# Review of antibody Fv variants against ribosomal protein uL3c

The target is large ribosomal subunit protein uL3c (RPL3) from Bigelowiella natans.

Target sequence: AAAARASSSALVALPGGRMIEVPHMTKDYRDVKVCSRQRKWEIREHMRDPIKMGLMGTKAGMTTYYDDEGIAHPVTVIALEAGNVVTQVKTKETDGYDAVQLAYKETRDRTIPWPERQHLRKHGNVKAMKHLKEFKIADVSEFTPGQQLKAEELFEVGDLVDVSGTSSGKGFQGSIRRWGMKRGPMSHGSKSHRQHGSIGCSATPSRVYKGLKMAGRMGNERKTVKKLPVMMVNDEEKYIVVRGSVPGKKGTIVELRPTKIVGKHC

Starting Fv, with heavy chain (HC) and light chain (LC) each numbered sequentially: VH: QVQLVQSGAEVKKPGASVKVSCKASGYTFTDYYMHWVRQAPGQGLEWMGYINPTGGFKKYNEKFRGKATMTSDTSASTAYMELSSLRSDDTAVYYCARGISYSGYFDYWGQGTTVTVSS VL: DIVMTQSPSTLSASVGDRVTITCKASQDEQSYVAWYQQKPGKAPKLLISDASSLQSGVPSRFSGSGSGTEFTLTISSLQPDDFATYFCQQYDESPYTFGQGTKLEIK

Backbone model:
């Protein structure tokens, strides 16, 4: 079985030009279970677990990994650029709810407005960061302003995560996917099934655009891909590998959060 | 009377490591980032990276990633830089320098620590 | 990485002269440029930040100007204490980078 597999994983470029190769994974860590009474109880108990902290990362690229059994595993490498620093910690007493604000991706000071830079200084003396995101979690007591989060402390291989980001789709293609519209008008003989078949092009643009659901915003919306298994966590080389695809193109900033709901059956 | 006092000169063999210290006084240590700057003999200045003593966030110049390790001890108001797997081209004067979080210039510098790597 | 190019590399001048050192950046730095003075065997000393802001305790004969890609350090009347090596530094974008230095020598 091992001899029938060739390493098909290519080197993946991280931001800054470093190259990595995704290490061999030993097996599929996800059991498929018939809906037993014990399984139903386990799912119910997991749904009550406290919400745990997540991280931010940058989509670096995708590769294919073959396991010992020759089964292909599409994986996405998510880079951990400079950041993932705790800034503001909110509590019910100060803000009415519990949350941790995370700063990600160091940037130039001039890119960040002066009030936001003062916010970062006040909350942990943090460098200018391109992204600030709030994570509502159950227990904020372990987090302090200025704290550097480490992925190996938050995630293990085999954990399920939800990955959020801005989708990379194309506008006109999105009208079918965004609105649930059928392929072009039923009366056309065109093979243009995924588009409105040049409807906009065959009439004056202003007339056709009115009254149609437009695809113009498709692909620039927040999207979450759920239940992605963590395949690798490496804080030293600054990356996380998940199985499957994540929203956006190479370079998209993503949020990794522990999956709240695991397994659904029966 | 801000003062940064660095540890003394070091002579090391190739393959060894060295840990340079930088003790700060005259200001609140955690209010400022500590930077490290290298100057090879007869050469210009190279920024190596910084550490935020609050929480330990650090960033390295990619040229020195894997070579340098920066840490700090807030109870001692001291920053450290460890250089590993020393080679002869690591021979230089190493400075610590203080900077504020919203800027990257260095208003106070340590006296420098000469690290000499000879076979 | 942003390259900071100083000119001249060496400058000979006499006490009382007015001197100008130029630093050119490989991209627009706005005003995020600092100037340092370094004497042999000593650490650099900050002279100018934000392209033109004089550091406290630095004599008023030092001045800085420029924005964008070209920056200038001017010493209006050289004193004996000013013979040193001068560096510009950009701090707009990490990694922070220095010019190669200008050695100011006595004529």
């Amino acid at each position: 079985a091992a001899a029938a597999r060739a390493s098909s994983s290519a080197l993946v470029a991280l931001p800054g030009g470093r190259m990595i190769e995704v290490p061999h994974m030993t097996k599929d860590y996800r059991d498929v279970k018939v809906c037993s009474r014990q399984r139903k109880w386990e799912i119910r108990e997991h749904m009550r677990d406290p919400i745990k902290m997540g991280l931010m990362g940058t989509k670096a690229g995708m590769t294919t990994y073959y396991d010992d059994e020759g089964i292909a595993h599409p994986v996405t490498v998510i880079a951990l650029e400079a950041g993932n620093v705790v800034t503001q910690v909110k509590t019910k007493e100060t803000d009415g709810y519990d949350a941790v604000q995370l700063a990600y991706k160091e940037t130039r000071d001039r890119t960040i407005p002066w009030p936001e830079r003062q916010h970062l200084r006040k909350h942990g003396n943090v460098k200018a960061m391109k992204h600030l995101k709030e994570f509502k979690i159950a227990d904020v007591s372990e987090f302090t302003p200025g704290q550097q989060l480490k992925a190996e402390e938050l995630f293990e291989v085999g954990d399920l995560v939800d990955v959020s980001g801005t989708s990379s789709g194309k506008g006109f293609q999105g009208s079918i996917r965004r609105w649930g519209m059928k392929r072009g008008p039923m009366s056309h003989g065109s093979k243009s099934h995924r588009q409105h078949g040049s409807i906009g092009c065959s009439a004056t643009p202003s007339r056709v655009y009115k009254g149609l659901k437009m695809a113009g915003r498709m692909g620039n919306e927040r999207k979450t891909v759920k239940k992605l298994p963590v395949m690798m966590v490496n804080d030293e080389e600054k990356y996380i590998v998940v199985r499957g695809s994540v929203p956006g193109k190479k370079g998209t900033i993503v949020e990794l959060r522990p999956t709240k709901i695991v397994g659904k059956h029966c | 009377q801000v003062q940064l006092v660095q540890s003394g000169a070091e002579v090391k063999k190739p393959g060894a490591s060295v840990k340079v210290s930088c003790k700060a006084s005259g200001y609140t240590f955690t209010d400022y980032y500590m930077h490290w700057v290298r100057q090879a003999p007869g050469q210009g200045l190279e920024w190596m990276g910084y550490i935020n003593p609050t929480g330990g966030f650090k960033k390295y110049n990619e040229k020195f990633r894997g070579k340098a390790t920066m840490t700090s001890d807030t109870s001692a108001s001291t920053a450290y830089m460890e250089l590993s797997s020393l080679r002869s081209d690591d021979t230089a004067v190493y400075y610590c320098a203080r900077g504020i979080s919203y800027s990257g210039y260095f208003d106070y510098w340590g006296q420098g620590t000469t690290v000499t790597v000879s076979s | 990485d942003i390259v900071m190019t100083q000119s001249p590399s060496t400058l000979s001048a006499s006490v009382g002269d007015r001197v100008t050192i130029t630093c050119k950046a490989s991209q627009d730095e706005q005003s995020y440029v600092a100037w340092y003075q370094q004497k042999p065997g000593k650490a650099p000393k900050l002279l100018i930040s934000d392209a033109s802001s004089l550091q406290s305790g630095v004599p008023s004969r030092f001045s800085g100007s420029g924005s964008g890609t070209e920056f200038t350090l001017t010493i209006s009347s050289l004193q004996p204490d000013d013979f040193a090596t001068y560096f510009c530094q950009q701090y707009d974008e990490s990694p922070y980078t220095f010019g190669q230095g200008t050695k100011l020598e006595i004529k």

All structures and binding effects described here are computed predictions, and none has been measured.

## HC I100Q

The I100Q change in HC CDR3 leaves predicted binding essentially unchanged. Isoleucine and glutamine both only graze target Lys127, so the added polar group finds no partner. Elsewhere, a backbone hydrogen bond to target Gln148 appears, while hydrogen bonds to target Arg121 and Asp109 disappear. The starting design remains the template, the best design so far on which each mutant is built.

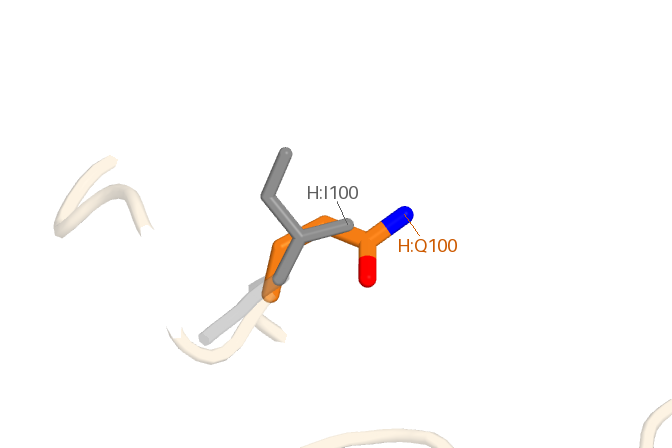
HC I100Q, with the old side chain in gray and the new one in orange; target residues, blue in close-ups, are too distant to appear here. These views use one predicted model apiece and draw its polar contacts as dashes; some don't hold up in repeat predictions, and the text doesn't count them.

## HC K59Y

With K59Y in HC CDR2, the mutant ranks about level with the template and is not kept. Tyrosine lies against target Ala82 and Glu106 as lysine does, but gives up the salt bridge to Glu106. That bridge may be dispensable, or offset by new hydrogen bonds from LC Ser94 to target Glu106 and from the HC Lys58 backbone to target Gln148.

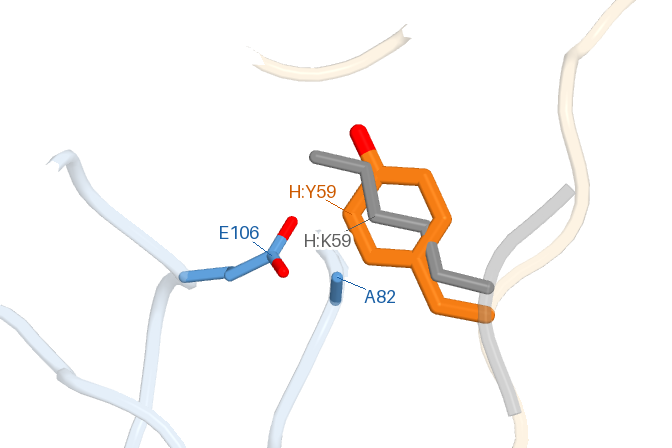
HC K59Y beside target Ala82 and Glu106.

## HC I100E

The HC I100E mutant is predicted to bind more tightly. Where isoleucine hardly reaches the target, glutamate forms a salt bridge with target Arg121. HC Tyr102 loses its hydrogen bond to that arginine, and LC Ser94 gains one to target Glu106. Since the similarly sized but neutral glutamine brings no benefit, the negative charge is the likely cause. This mutant becomes the template.

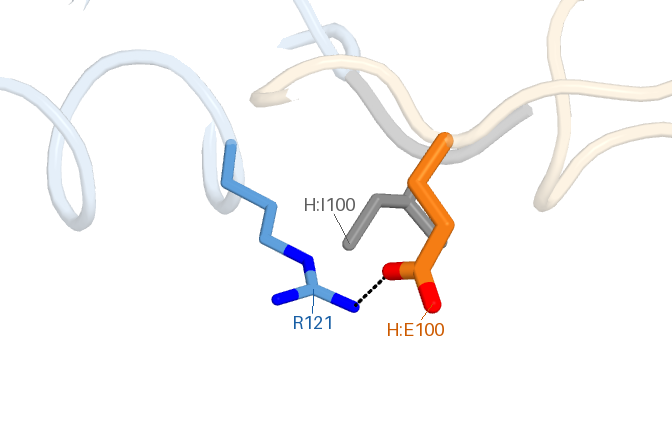
HC I100E with target Arg121.

## HC Y102W

Predicted binding is sharply reduced by Y102W in HC CDR3. The template's tyrosine rests against target Arg121, whereas the mutant cannot be placed reliably on the target, so its contacts are unknown. The larger indole may not fit the space available to this loop. Tyrosine stays.

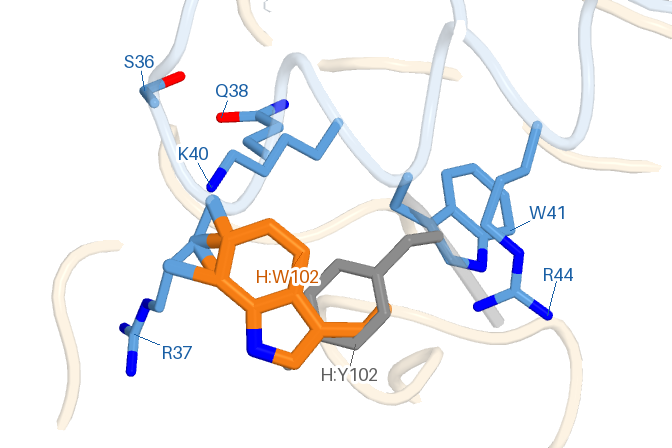
HC Y102W, with the template overlaid on the mutant's pose, near target Arg37, Gln38, Trp41 and Arg44.

## LC E93Q

The E93Q change in LC CDR3 is computed to be highly unfavorable. In the template, LC Glu93 lies against target Arg108 and forms a salt bridge with it; with glutamine, no trustworthy binding arrangement emerges. Because the amide keeps roughly the same shape, loss of charge beside the arginine is a plausible explanation. The change is dropped.

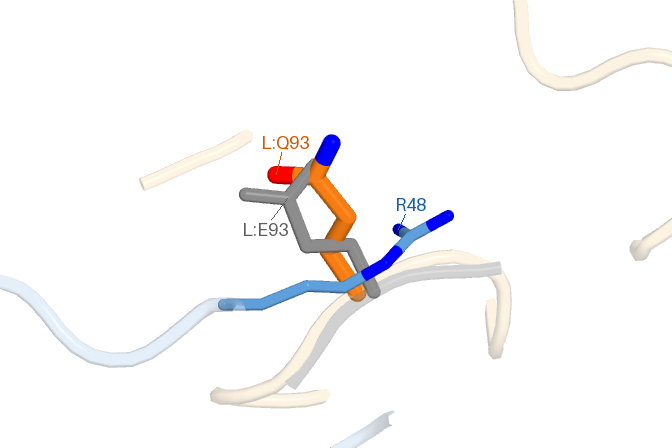
LC E93Q and target Arg48, with the template superimposed on the mutant's pose.

## LC Y96F

The Y96F mutant, also in LC CDR3, ranks far lower and is set aside. LC Tyr96 hydrogen-bonds to target Lys127, and phenylalanine lacks the hydroxyl needed to do so. This suggests that a ring alone is insufficient, although the mutant's placement is too uncertain to confirm the reason.

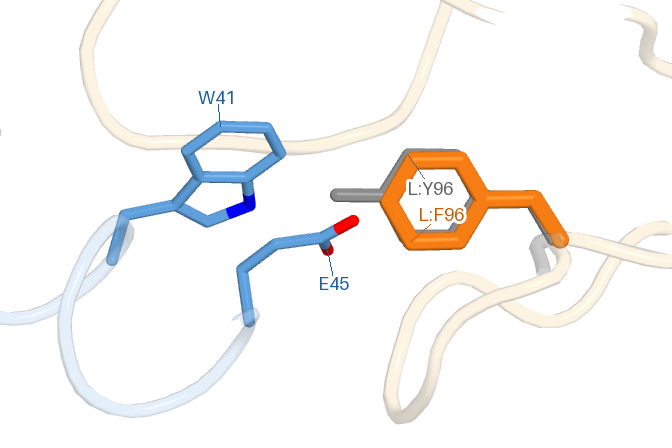
LC Y96F near target Trp41 and Glu45, with the template overlaid on the mutant's pose.

## HC F57Y and K59R

Together, F57Y and K59R in HC CDR2 improve predicted binding. HC Tyr57 keeps the phenylalanine's contacts with target Gly83, Val85, Met129 and Gln148, gives up Ala82, and now touches and hydrogen-bonds to Glu106. HC Arg59 preserves the lysine's packing against target Ala82 and Glu106, along with the salt bridge. HC Tyr50 no longer packs against target Glu106, and LC Ser94 loses its hydrogen bond there.

Adding a polar bond while retaining the ring's packing could explain the gain, but neither change is tested alone. Both enter the template.

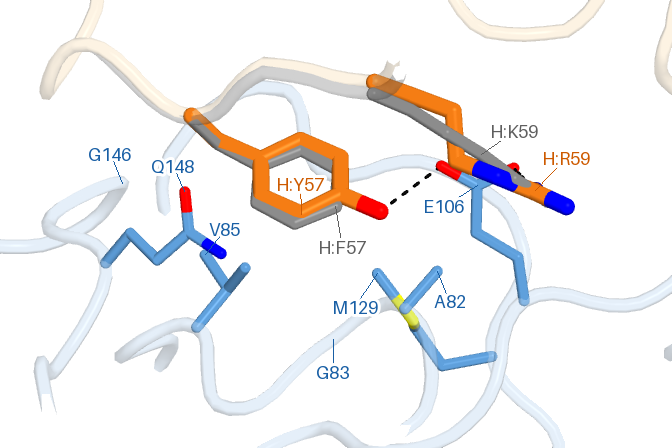
HC F57Y and K59R among target Ala82, Gly83, Val85, Glu106, Met129 and Gln148.

## HC N52S with LC D28W and Q30M

This mutant combines N52S in HC CDR2 with D28W and Q30M in LC CDR1, and is predicted to bind much more weakly. In the template, HC Asn52 hydrogen-bonds to the target backbone at Gly124 and Asn125, while LC Gln30 and the backbone of LC Asp28 bond to target Arg110.

The mutant's position on the target is unresolved. Serine may be too short to reach the backbone, and hydrophobic residues may suit the arginine poorly, but these effects cannot be separated. None of the changes is kept.

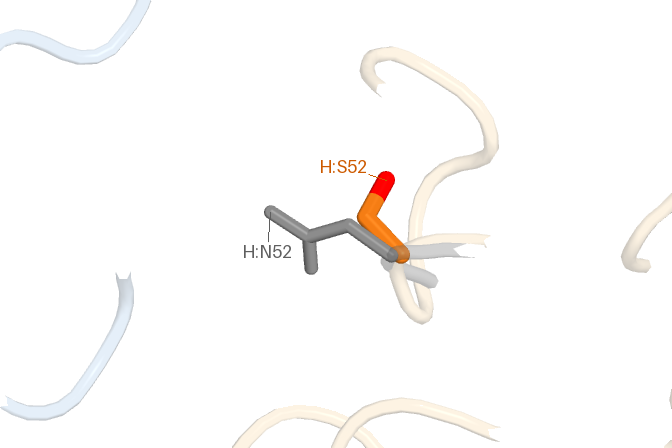
HC N52S, with the template overlaid on the mutant's pose and no target residue near enough to draw.

## HC Y33T and K58H with LC Y32Q

Combining HC Y33T, HC K58H and LC Y32Q greatly reduces predicted binding. HC Tyr33, in CDR1, packs against target Asn125 and Lys127 and hydrogen-bonds to their backbone; threonine scarcely reaches them. Likewise, LC Tyr32 rests against target Arg110, while glutamine only brushes Asp109 and Arg110. HC position 58 has marginal contact with target Gln148 either way.

Losing the tyrosines is the likeliest cause, and new contacts elsewhere with target Glu106, Asp109 and Lys127 apparently do not compensate. The template is retained.

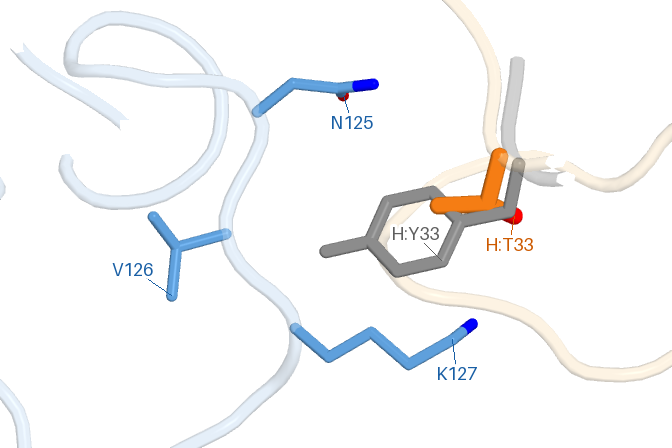
HC Y33T beside target Asn125, Val126 and Lys127.

## HC Y57R with LC D28A

The pairing of HC Y57R and LC D28A ranks far below the template and is discarded. It removes the ring that covers target Val85 and Met129, along with an acidic residue whose backbone bonds to target Arg110. No dependable complex is predicted. Lost packing could be responsible, as could a more positive binder facing an arginine-rich site.

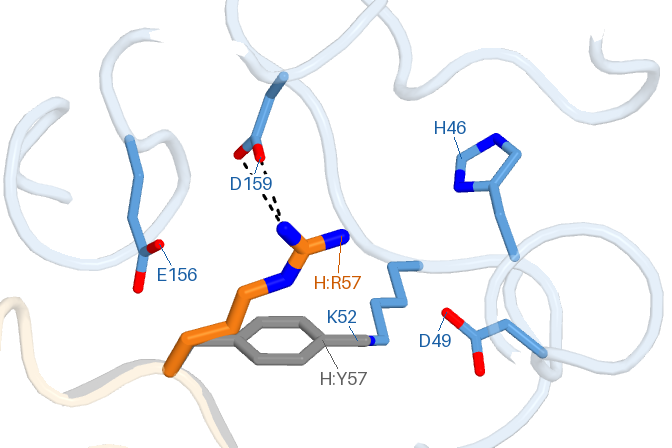
HC Y57R near target His46, Asp49, Lys52, Glu156 and Asp159, with the template superimposed on the mutant's pose.

## HC S101L with LC E29I and Q30E

Predicted binding improves slightly with HC S101L, LC E29I and LC Q30E. In HC CDR3, leucine gives up the serine's hydrogen bond to target Asn125 but keeps the backbone bond to Lys127 and packs more broadly, across Arg121, Asn125, Val126 and Lys127. Neighboring HC Tyr102 gains contact with target Asp109 and Arg117, including a hydrogen bond to the Arg117 backbone.

LC Glu30 replaces a hydrogen bond to target Arg110 with a salt bridge, while LC position 29 remains peripheral. Broader packing, charge pairing or both may supply the small gain. All three changes join the template.

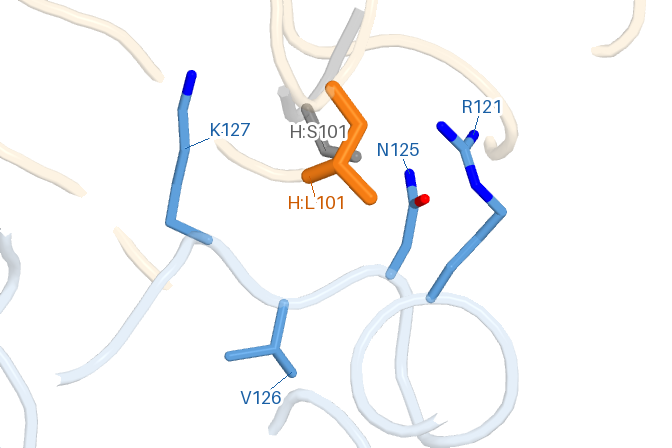
HC S101L with target Arg121, Asn125, Val126 and Lys127.

## HC Y33Q, G56Q and Y102M

The HC changes Y33Q, G56Q and Y102M are jointly computed to be very unfavorable. Besides removing the HC Tyr33 ring, they replace HC Tyr102, which now touches target Asp109, Arg117, Arg121, Lys127 and Ala128 and bonds to the backbone of Arg117 and Val126. HC Gly56 only skirts target Gly146 and Gln148.

Flexible side chains probably substitute poorly for these rings, but the modelled complex is too uncertain to show how. The template stands.

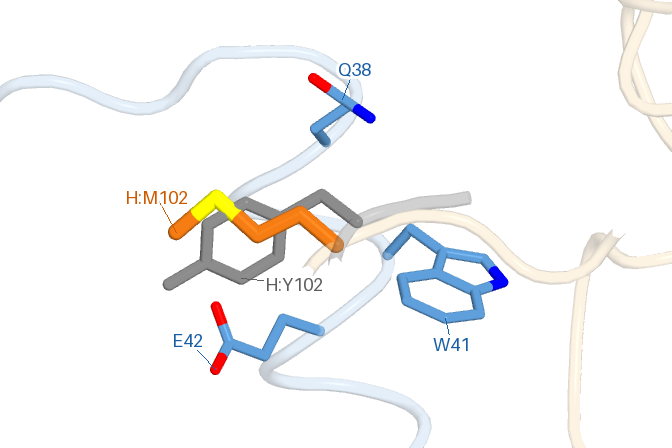
HC Y102M near target Gln38, Trp41 and Glu42, with the template overlaid on the mutant's pose.

## HC T54L and Y57S

With T54L and Y57S in HC CDR2, the mutant is predicted to bind more weakly. Leucine contacts target Gly124 just as threonine does. Serine retains only target Gln148, losing the tyrosine's packing with Gly83, Val85 and Met129 and its hydrogen bond to Glu106. Farther away, HC Arg65 loses its bond to the target Glu236 backbone.

The missing ring is the more probable cause, though it is not isolated. Neither change is carried forward.

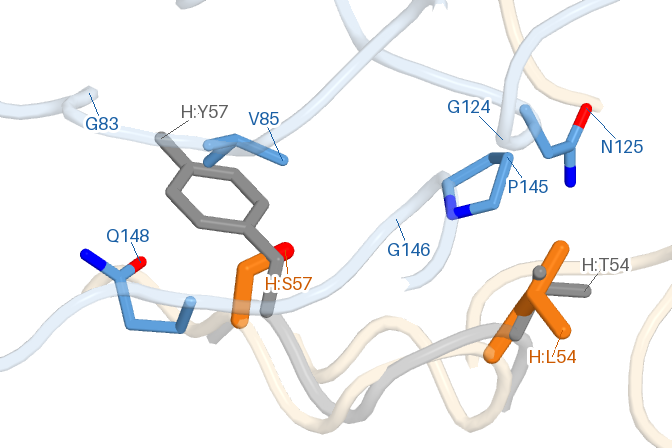
HC Y57S and T54L with target Gly83, Val85, Gly124, Asn125 and Gln148.

## HC Y33D

On its own, HC Y33D ranks far lower than the template and is not adopted. Aspartate forms a salt bridge with target Lys127 but loses the tyrosine's packing and backbone hydrogen bonds at Asn125 and Lys127. Nearby bonds to target Asn125 rearrange, and HC Asn52 loses its bond to the target Gly124 backbone. A charge pair appears unable to replace the tyrosine's fit against this loop.

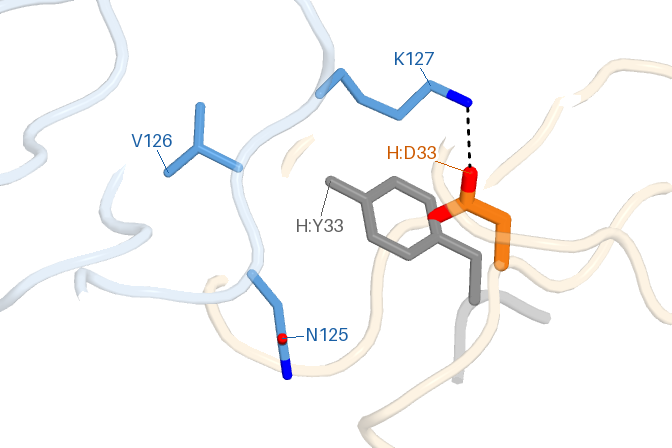
HC Y33D beside target Asn125, Val126 and Lys127.

## HC F57Y, K59R, I100E and S101L with LC E29I and Q30E

The best design overall carries these six changes and is predicted to bind much more tightly than the starting Fv, with a confidently modelled interface.

Its sequence: VH: QVQLVQSGAEVKKPGASVKVSCKASGYTFTDYYMHWVRQAPGQGLEWMGYINPTGGYKRYNEKFRGKATMTSDTSASTAYMELSSLRSDDTAVYYCARGELYSGYFDYWGQGTTVTVSS VL: DIVMTQSPSTLSASVGDRVTITCKASQDIESYVAWYQQKPGKAPKLLISDASSLQSGVPSRFSGSGSGTEFTLTISSLQPDDFATYFCQQYDESPYTFGQGTKLEIK

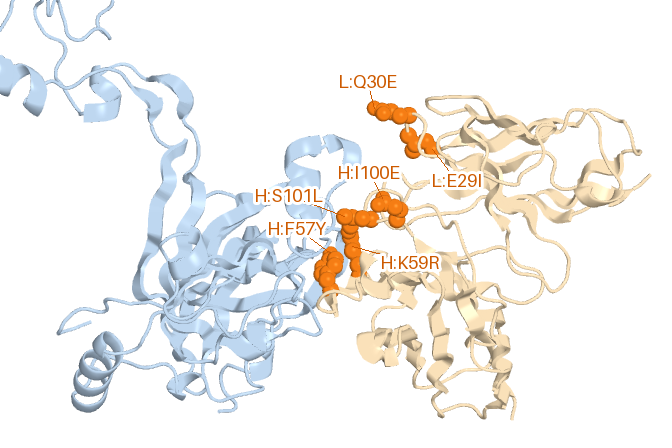
The whole complex, with the target in pale blue, the binder in pale orange and side chains that differ from the start as orange spheres.

## What the predictions favor

Around the target's Gly124–Ala128 loop, the predictions favor tyrosines at HC 33, HC 102 and LC 96, each supported by a single substitution that greatly reduces predicted binding. They also favor an aromatic ring at HC 57 over target Val85 and Met129, best as tyrosine paired with HC Arg59, although position 59 tolerates losing its charge. Asparagine at HC 52 and leucine at HC 101 have support only from combined changes.

The target's arginines favor acidic partners: HC Glu100 for Arg121, LC Glu93 for Arg108 and, less certainly, LC Glu30 for Arg110. LC Asp92 bridges target Arg108 and Arg110 but is never varied. The predictions argue against neutralizing LC Glu93, removing the LC Tyr96 hydroxyl, enlarging HC Tyr102 to tryptophan, or trading a well-packed tyrosine for a small polar residue, even one that gains a salt bridge.